# A nanobody against a bacterial N-acetyltransferase

The starting design is a 116-residue nanobody that meets a bacterial N-acetyltransferase with its three CDR loops and part of its framework. Every structure and outcome here is predicted; none is measured.

Target: MNTTLHPIQEDDREPLISIFNHYIENSMAAYLEQPLPLAYFDVLMKLCEGYPAYVAKDEAGSVAGFGILRPFHPAPAFSATAEITYFLHPQATGAGIGKLLLERLVEEGRSRGLKTILASISSANEGSIRFHLKNGFTECGRFLRIGTKQGRSFDVVYCQRFL

Starting design: EVQLVESGGGLVQAGGSLRLSCAASGSIGKIDIGGWYRQAPGKQRVVVASINFEDKIDYSNSVKGRFTISRDNAKNTVYLQMNSLKPEDTAVYYCWLIYGLDFEYWGQGTQVTVSS

A model of the two together, with the target as the first chain:
């Protein structure tokens, strides 16, 4: 199975938002509780403007996942620090696509002068924490019970990778 | 801090019209996307209409052609014109806004009741 990575384009709007909404509705991996309208795609593109943003596509051309870097904070003091967000189509997990997206985002981030990437991860998402630790991140902070989704509290775990 | 002030709900007969308004108060940047969700009795909250900073608009299929969303950037206000109302439009309508690219806000909801 060959997965290809492409910059996010307009045609990715529907499948990208569909993937995001899957995790919003069915998991603790996304913090939002309500599904997003398709017009949110433009907000997401504005958020990551000037930063790497990619879709993974299978050999049939279907979107298997997406990943973005975005500013950690708008103040110029933090301009070399980005946050990473990625989600995979549920049927595409476990096939190494997350690693492909991550390494492409790291490569592009480095070439654009970024020095640090942060991942903000719900404590309920142990698989994502292990994934990041296995792929060059270290846990740099944990904020205890600062989140709530569907009446359940969770910690926010920060993992960090220097570029 | 930012509060969303909803107005325009109420009771109306089928075929009638209502106009919902949602104004953000307090310290606020530009609204990046705003919209309306509704929750009918016994059902999940679902999106009805949204409008973003580029005036890209989404409607649910159940309201397309009857509802019109618009915005007034100067007032940080989003409107929902609801025409040809049906009993199945009965719900609590929630205003939803994102500003500053990552600050999400919800109104407390306004009841819309459409009688036969």
């Amino acid at each position: 199975m060959n997965t290809t990575l492409h910059p996010i384009q307009e045609d990715d709007r529907e499948p990208l938002i569909s993937i995001f909404n899957h995790y919003i509705e069915n998991s603790m991996a996304a913090y939002l509780e309500q599904p997003l309208p398709l017009a949110y795609f433009d907000v997401l593109m504005k958020l990551c403007e000037g930063y790497p943003a990619y879709v993974a596509k299978d050999e049939a051309g279907s979107v298997a996942g997406f990943g973005i870097l975005r500013p950690f904070h708008p103040a110029p003091a933090f301009s070399a620090t980005a946050e990473i967000t990625y989600f995979l189509h549920p049927q595409a997990t476990g096939a190494g696509i997350g690693k492909l997206l991550l390494e492409r985002l790291v490569e592009e981030g480095r070439s654009r002068g970024l020095k640090t990437i942060l991942a903000s991860i719900s404590s309920a998402n142990e698989g994502s924490i292990r994934f990041h630790l296995k792929n060059g991140f270290t846990e740099c902070g944990r904020f205890l019970r600062i989140g709530t989704k569907q009446g359940r509290s969770f910690d926010v775990v920060y993992c960090q990778r220097f570029l | 801090e930012v509060q969303l002030v909803e107005s325009g709900g109420g009771l109306v007969q089928a075929g009638g019209s209502l106009r919902l308004s949602c104004a953000a108060s307090g310290s606020i940047g530009k609204i990046d996307i705003g919209g309306w969700y509704r929750q009918a009795p016994g059902k999940q909250r679902v999106v009805v209409a949204s409008i973003n900073f580029e005036d890209k608009i989404d409607y649910s299929n159940s309201v397309k052609g009857r509802f019109t969303i618009s915005r007034d950037n100067a007032k940080n206000t989003v409107y929902l014109q609801m025409n040809s109302l049906k009993p199945e439009d009965t719900a609590v309508y929630y205003c939803w806004l994102i500003y500053g690219l990552d600050f999400e806000y919800w109104g407390q909801g306004t009841q819309v009741t459409v009688s036969s």

Numbering runs sequentially along each chain, not by an antibody scheme. CDR1 and CDR2 sit against a target helix carrying A39, Y40, D42, V43, K46 and L47. CDR3 reaches both this helix and the preceding loop, where framework residues also meet target Q34 and P35.

## The target helix and its surroundings

Problem 1. Do I31A and I33L together make this nanobody a better binder?

Solution. Yes, they are predicted to, and both are carried forward. In CDR1, position 31 has no steady target contact before or after. Binder L33 keeps isoleucine's contacts with target A39 and Y40 but here loses V43. Elsewhere, binder L101 gains a backbone hydrogen bond to target Y40, binder V47 and D102 meet target P37 and L32 respectively, and binder N52 loses its hydrogen bonds. The interface seems to resettle, and neither mutation can take sole credit.

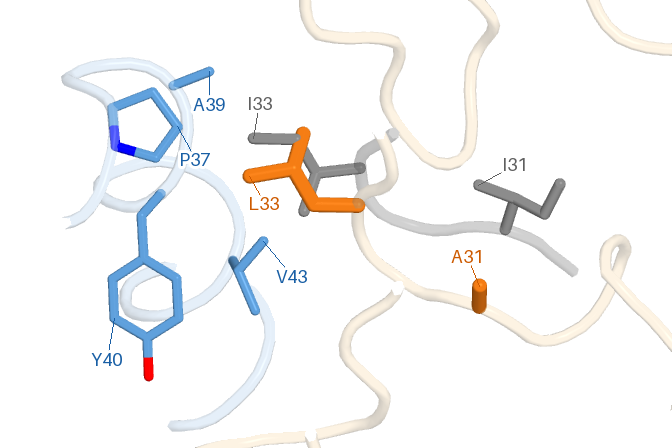
I33L and I31A, with old side chains gray, new ones orange, and target P37, A39, Y40 and V43 blue. These views use one predicted model apiece and draw its polar contacts as dashes; only those that persist from model to model count as bonds in the text.

Problem 2. Could L33F with L101G boost affinity for the target?

Solution. No, predicted binding falls sharply, and the pair is dropped. Binder L33 rests against target A39 and Y40, and CDR3's L101 against target L47 and R70; after mutation, the nanobody cannot be placed reliably. Phenylalanine may crowd the helix, glycine may remove needed hydrophobic surface, or both.

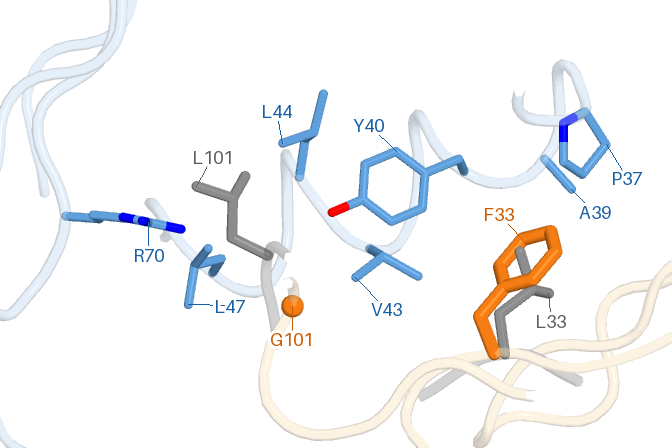
L33F and L101G near target A39, Y40, L47 and R70.

Problem 3. Evaluate F53W with I98L: better binder, worse binder, or equivalent?

Solution. About equivalent in the prediction, so neither is kept. In CDR2, the larger W53 ring extends from target K46 to D42 and V43. In CDR3, L98 retains target Y40 but loses L32, while binder L101 gains contact with the helix. Touching more residues need not improve a design.

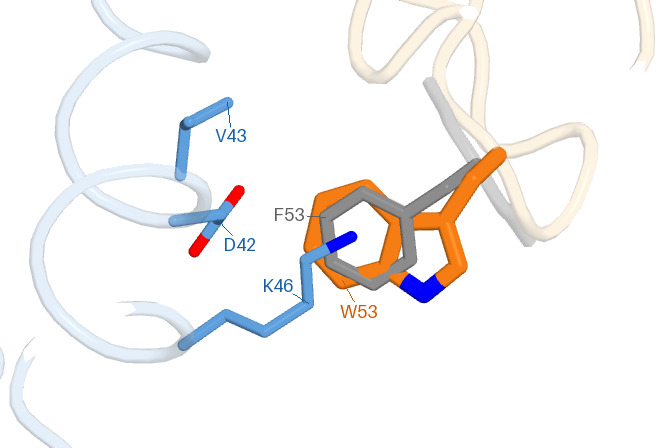
F53W beside target D42, V43 and K46.

Problem 4. What do D32V and K56H do to affinity for the target?

Solution. They greatly reduce predicted affinity and are discarded. CDR1's V32 still meets target V43 but cannot form aspartate's salt bridge to target K46. CDR2's H56 only brushes target D42, replacing another salt bridge. Losing these charge pairs plausibly outweighs any relief from removing the lysine near positively charged target R13.

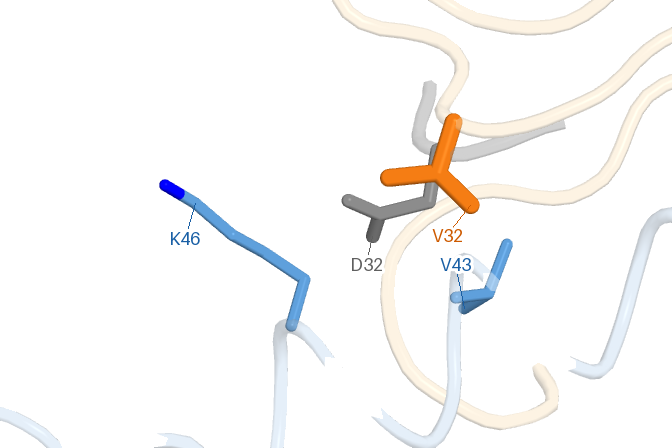
D32V beside target V43 and K46.

Problem 5. Pick the word for binding with L101V and D102T: stronger or weaker?

Solution. Weaker, as modelled, so neither CDR3 mutation stays. Binder V101 keeps target R70 but loses L47, and the backbone hydrogen bond to target Y40 passes to binder G100. Binder T102 loses aspartate's contact with target L32. These compact, β-branched side chains may lack the reach or shape to fit here.

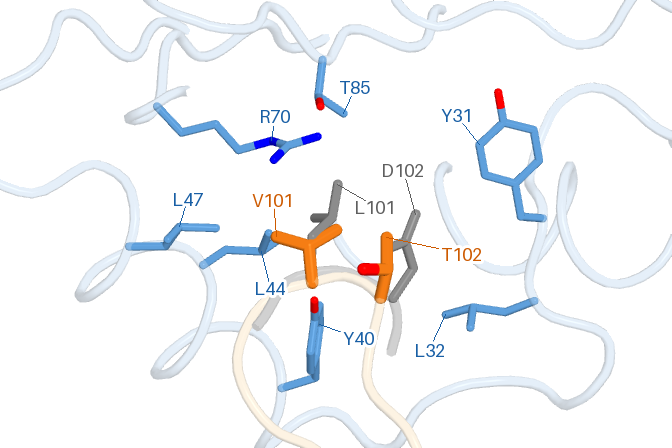
L101V and D102T near target L32, Y40, L47 and R70.

Problem 6. How would you characterise the impact of L33G on the bound state?

Solution. The modelled bound state is strongly destabilised, so leucine stays. Glycine removes the CDR1 side chain lying against target A39 and Y40, and no dependable binding arrangement emerges. This single mutation suggests that position 33 is a hydrophobic anchor, though added loop flexibility could also matter.

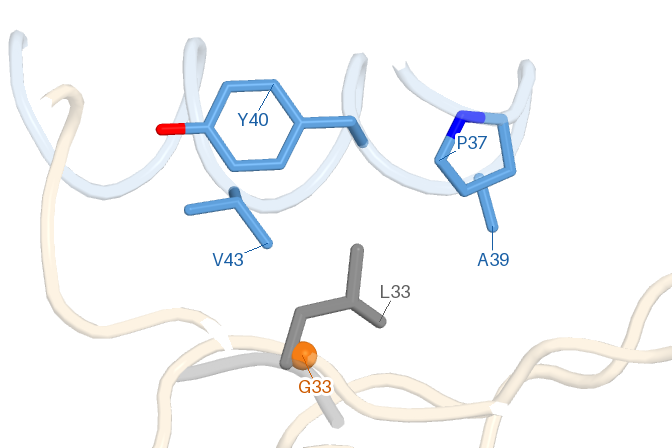
L33G beside target P37, A39, Y40 and V43.

## Around target Y40, D42 and L32

Problem 7. Does I98V make a better binder?

Solution. No, it is predicted to make a far worse one, and isoleucine stays. Binder I98 spans target L32 and Y40, whereas valine, one carbon smaller, only grazes Y40. Binder D102 also loses target L32. New contacts from binder G100 and L101 to target Y40 do not compensate, suggesting that reach matters at position 98.

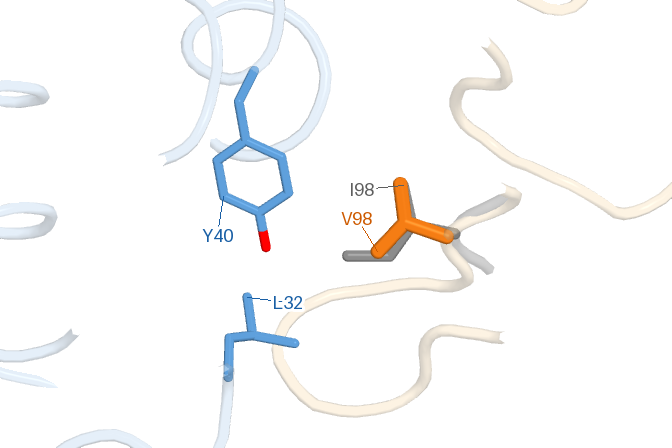
I98V beside target L32 and Y40.

Problem 8. Could N52K boost binding to the target?

Solution. No, it is expected to reduce binding and is not kept. In CDR2, N52 hardly reaches target D42, while K52 forms a salt bridge with it. However, binder K56 loses its own bridge to that residue, and binder F53 loses target K46. The new lysine apparently takes over an existing partner while disturbing its neighbours.

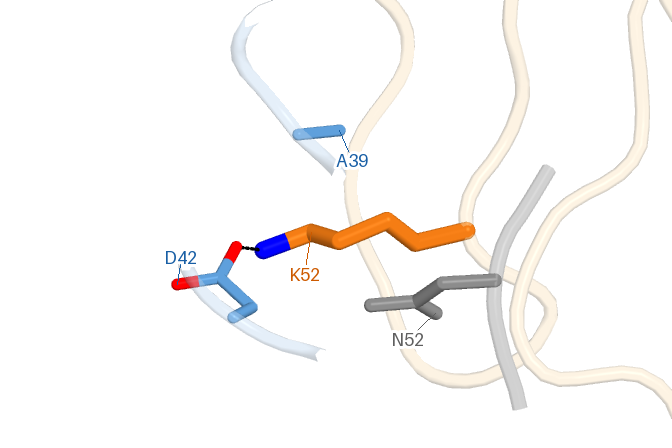
N52K beside target A39 and D42.

Problem 9. Evaluate E104D: better, worse, or equivalent?

Solution. A better binder by prediction, and this becomes the best design so far. The CDR3 side chain shortens by one carbon, keeps its negative charge and still lies against target L32. The contacts do not explain the gain.

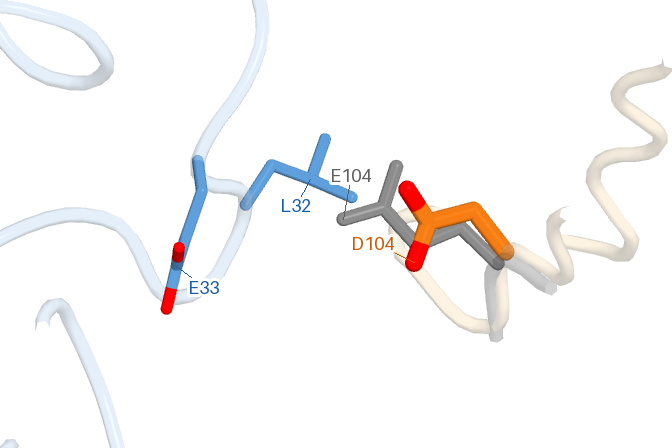
E104D beside target L32 and E33.

Problem 10. What happens to affinity with F53Y and I98M?

Solution. Computed affinity drops steeply, so both are dropped. Binder Y53 meets target K46 just as phenylalanine does. Binder M98 keeps target L32 and Y40 and adds L36, and binder L101 gains helix contacts, but binder D102 loses target L32. Ordering a flexible methionine or burying a tyrosine hydroxyl could be costly, though the contacts identify no clear cause.

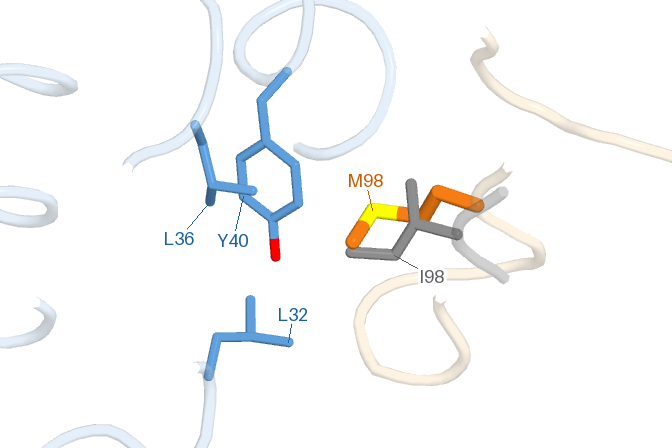
I98M beside target L32, L36 and Y40.

Problem 11. Is binding stronger or weaker with L33I and S50T?

Solution. Much weaker in the prediction, and neither is kept. Binder L33 now touches target P37, A39, Y40 and V43. Isoleucine gives up target P37, which CDR2's T50 picks up in place of serine's faint contact with target A39. Despite some CDR3 gains, binder D32 loses its salt bridge, and binder R45 and W96 lose target Q34 and L36. The added β-branching may shift how the nanobody sits.

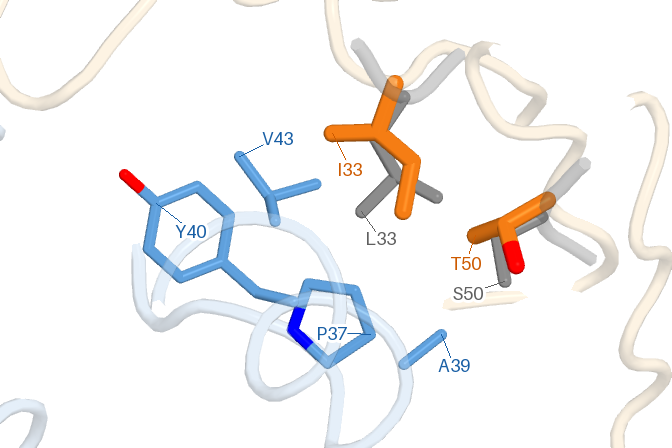
L33I and S50T near target P37, A39, Y40 and V43.

Problem 12. How does F53W alone affect the bound state?

Solution. Its predicted stability is essentially unaltered, so phenylalanine stays. Tryptophan again adds target D42 and V43 to the K46 contact, and binder G100 gains a backbone hydrogen bond to target Y40. The smaller ring seems sufficient here.

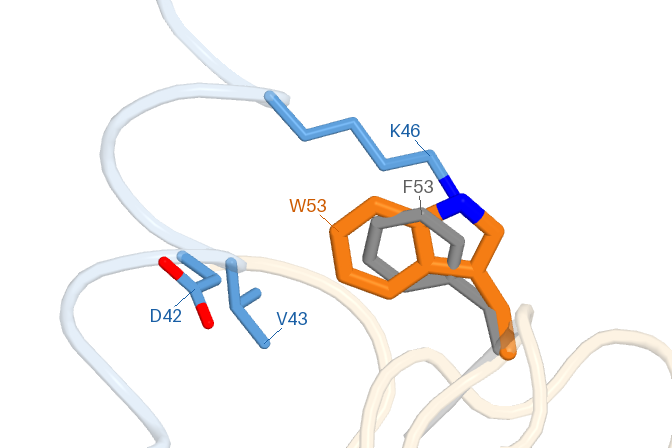
F53W beside target D42, V43 and K46.

## CDR3 and the neighbouring loops

Problem 13. Do D32L and L101F make a better binder?

Solution. Yes, according to the prediction, and both join the best design so far. Binder L32 trades the salt bridge to target K46 for contact with L47, while keeping V43. Binder F101 retains target L47, R70 and the backbone hydrogen bond to Y40, and also reaches target F20, L44 and T85. The ring plausibly fills a largely hydrophobic pocket while leucine covers the adjacent helix, but their contributions cannot be separated.

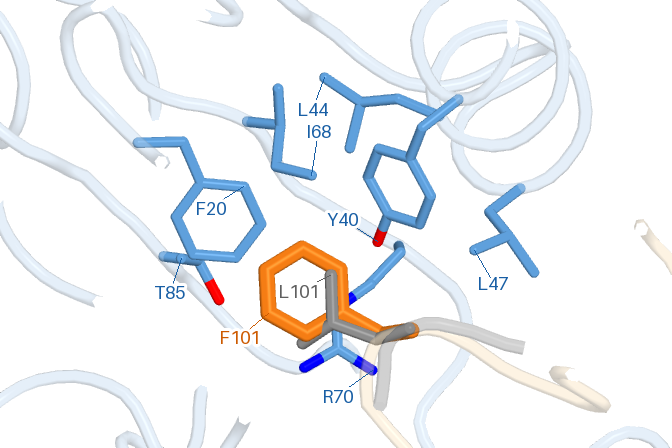
L101F among target F20, Y40, L44, L47, R70 and T85.

Problem 14. Could I98V with G100A boost affinity?

Solution. No, computed binding weakens, and the pair is discarded. Binder V98 again turns firm contact with target Y40 into a glancing one. Binder position 100 only skims target Y40 and L47 as either glycine or alanine. Given design 7, valine is the likelier cause.

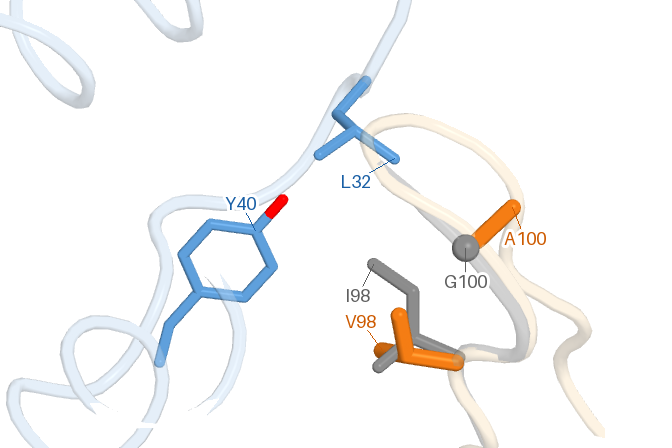
I98V and G100A near target L32 and Y40.

Problem 15. Evaluate D58E with I98L: better, worse, or equivalent?

Solution. Roughly equivalent as modelled, so neither is adopted. CDR2's longer E58 turns a marginal contact with target A39 into close contact and a hydrogen bond to its backbone. Binder L98 keeps target Y40 and, like binder F53, gains target V43. Leucine seems to supply the reach valine lacks, but the added contacts bring no clear benefit.

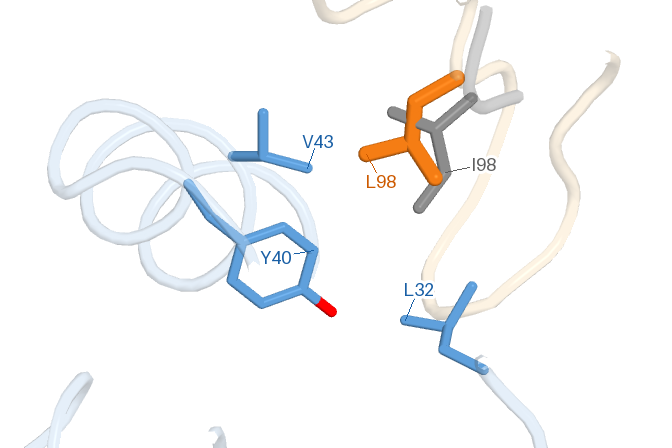
I98L beside target L32, Y40 and V43.

Problem 16. What do N52L and F103D do to affinity?

Solution. They leave predicted affinity about level and are not carried forward. Binder L52 gains contact with target D42 while binder F53 loses target K46, perhaps an even exchange. CDR3's position 103 has no steady target contact in either form, which may explain why so drastic a chemical change is tolerated.

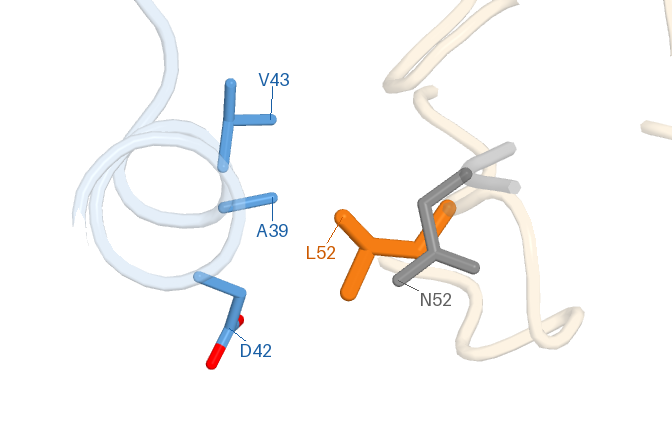
N52L beside target A39, D42 and V43.

Problem 17. Which word fits binding with G100Y and D102S: stronger or weaker?

Solution. Weaker, by a large predicted margin, so both are dropped. Despite its bulk, binder Y100 only brushes target L47, P71 and F72. Binder S102 keeps target L32 but loses Y31. Replacing glycine with a large ring may strain CDR3, and the loss of aspartate may also contribute.

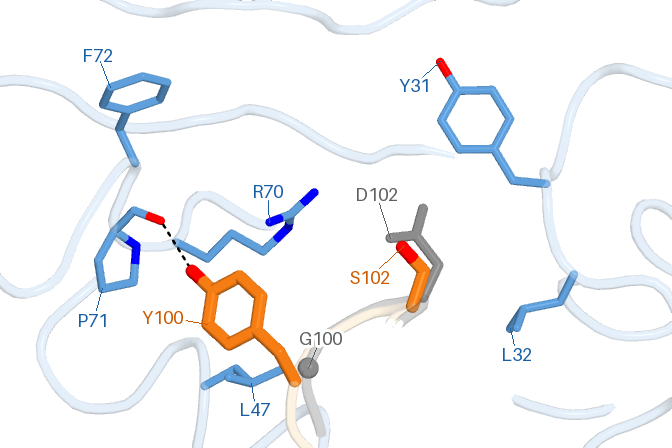
G100Y and D102S near target Y31, L32, L47, P71 and F72.

Problem 18. How would you describe the effect of G100A with D102E on the bound state?

Solution. Its computed stability is about unchanged, and neither is kept. Binder A100 makes only slight contact with target L47. Binder E102 retains target Y31 and L32, adding F20 and a hydrogen bond to the Y31 backbone, while binder L32 gains target K46. Keeping position 100 small and position 102 acidic may preserve the fit.

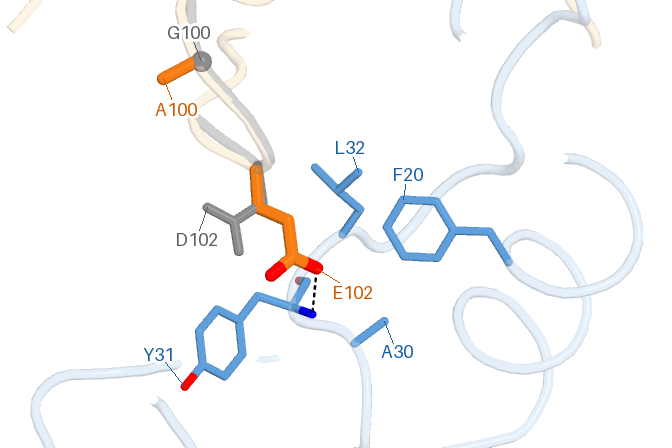
D102E and G100A near target F20, A30, Y31 and L32.

## The whole interface

The best design overall is design 13, which carries I31A, D32L, I33L, L101F and E104D. It is predicted to bind far better than the start, with a confidently modelled interface.

Final design: EVQLVESGGGLVQAGGSLRLSCAASGSIGKALLGGWYRQAPGKQRVVVASINFEDKIDYSNSVKGRFTISRDNAKNTVYLQMNSLKPEDTAVYYCWLIYGFDFDYWGQGTQVTVSS

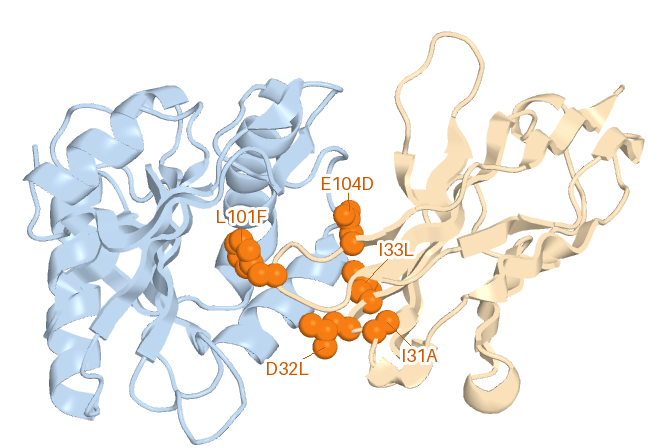
The final complex, with the target pale blue, the binder pale orange and side chains that differ from the start as orange spheres.

The predictions favor hydrophobic side chains along the target helix: leucine at binder position 33 against target A39, Y40 and V43, and isoleucine at 98 against target Y40, with leucine apparently tolerated there. They also favor the pairing of binder L32, over target V43 and L47, with binder F101, reaching target F20 and L44.

Around this core, binder Y37, R45, V47, W96 and W106 hold the target loop from Q34 to P37, and binder K56 pairs with target D42. Beside target L32, the predictions favor aspartate at binder position 104 and, less certainly, an acidic residue at 102. Phenylalanine suffices at binder position 53.

The clearest binder mutations to avoid are L33G, I98V and N52K, each unfavorable alone. Paired mutations also caution against a ring at 33, bulk at 100, a smaller side chain at 101, and the combinations D32V with K56H, F53Y with I98M, and L33I with S50T. Overall, the predictions favor hydrophobic side chains of well-matched size and shape over simply adding contacts.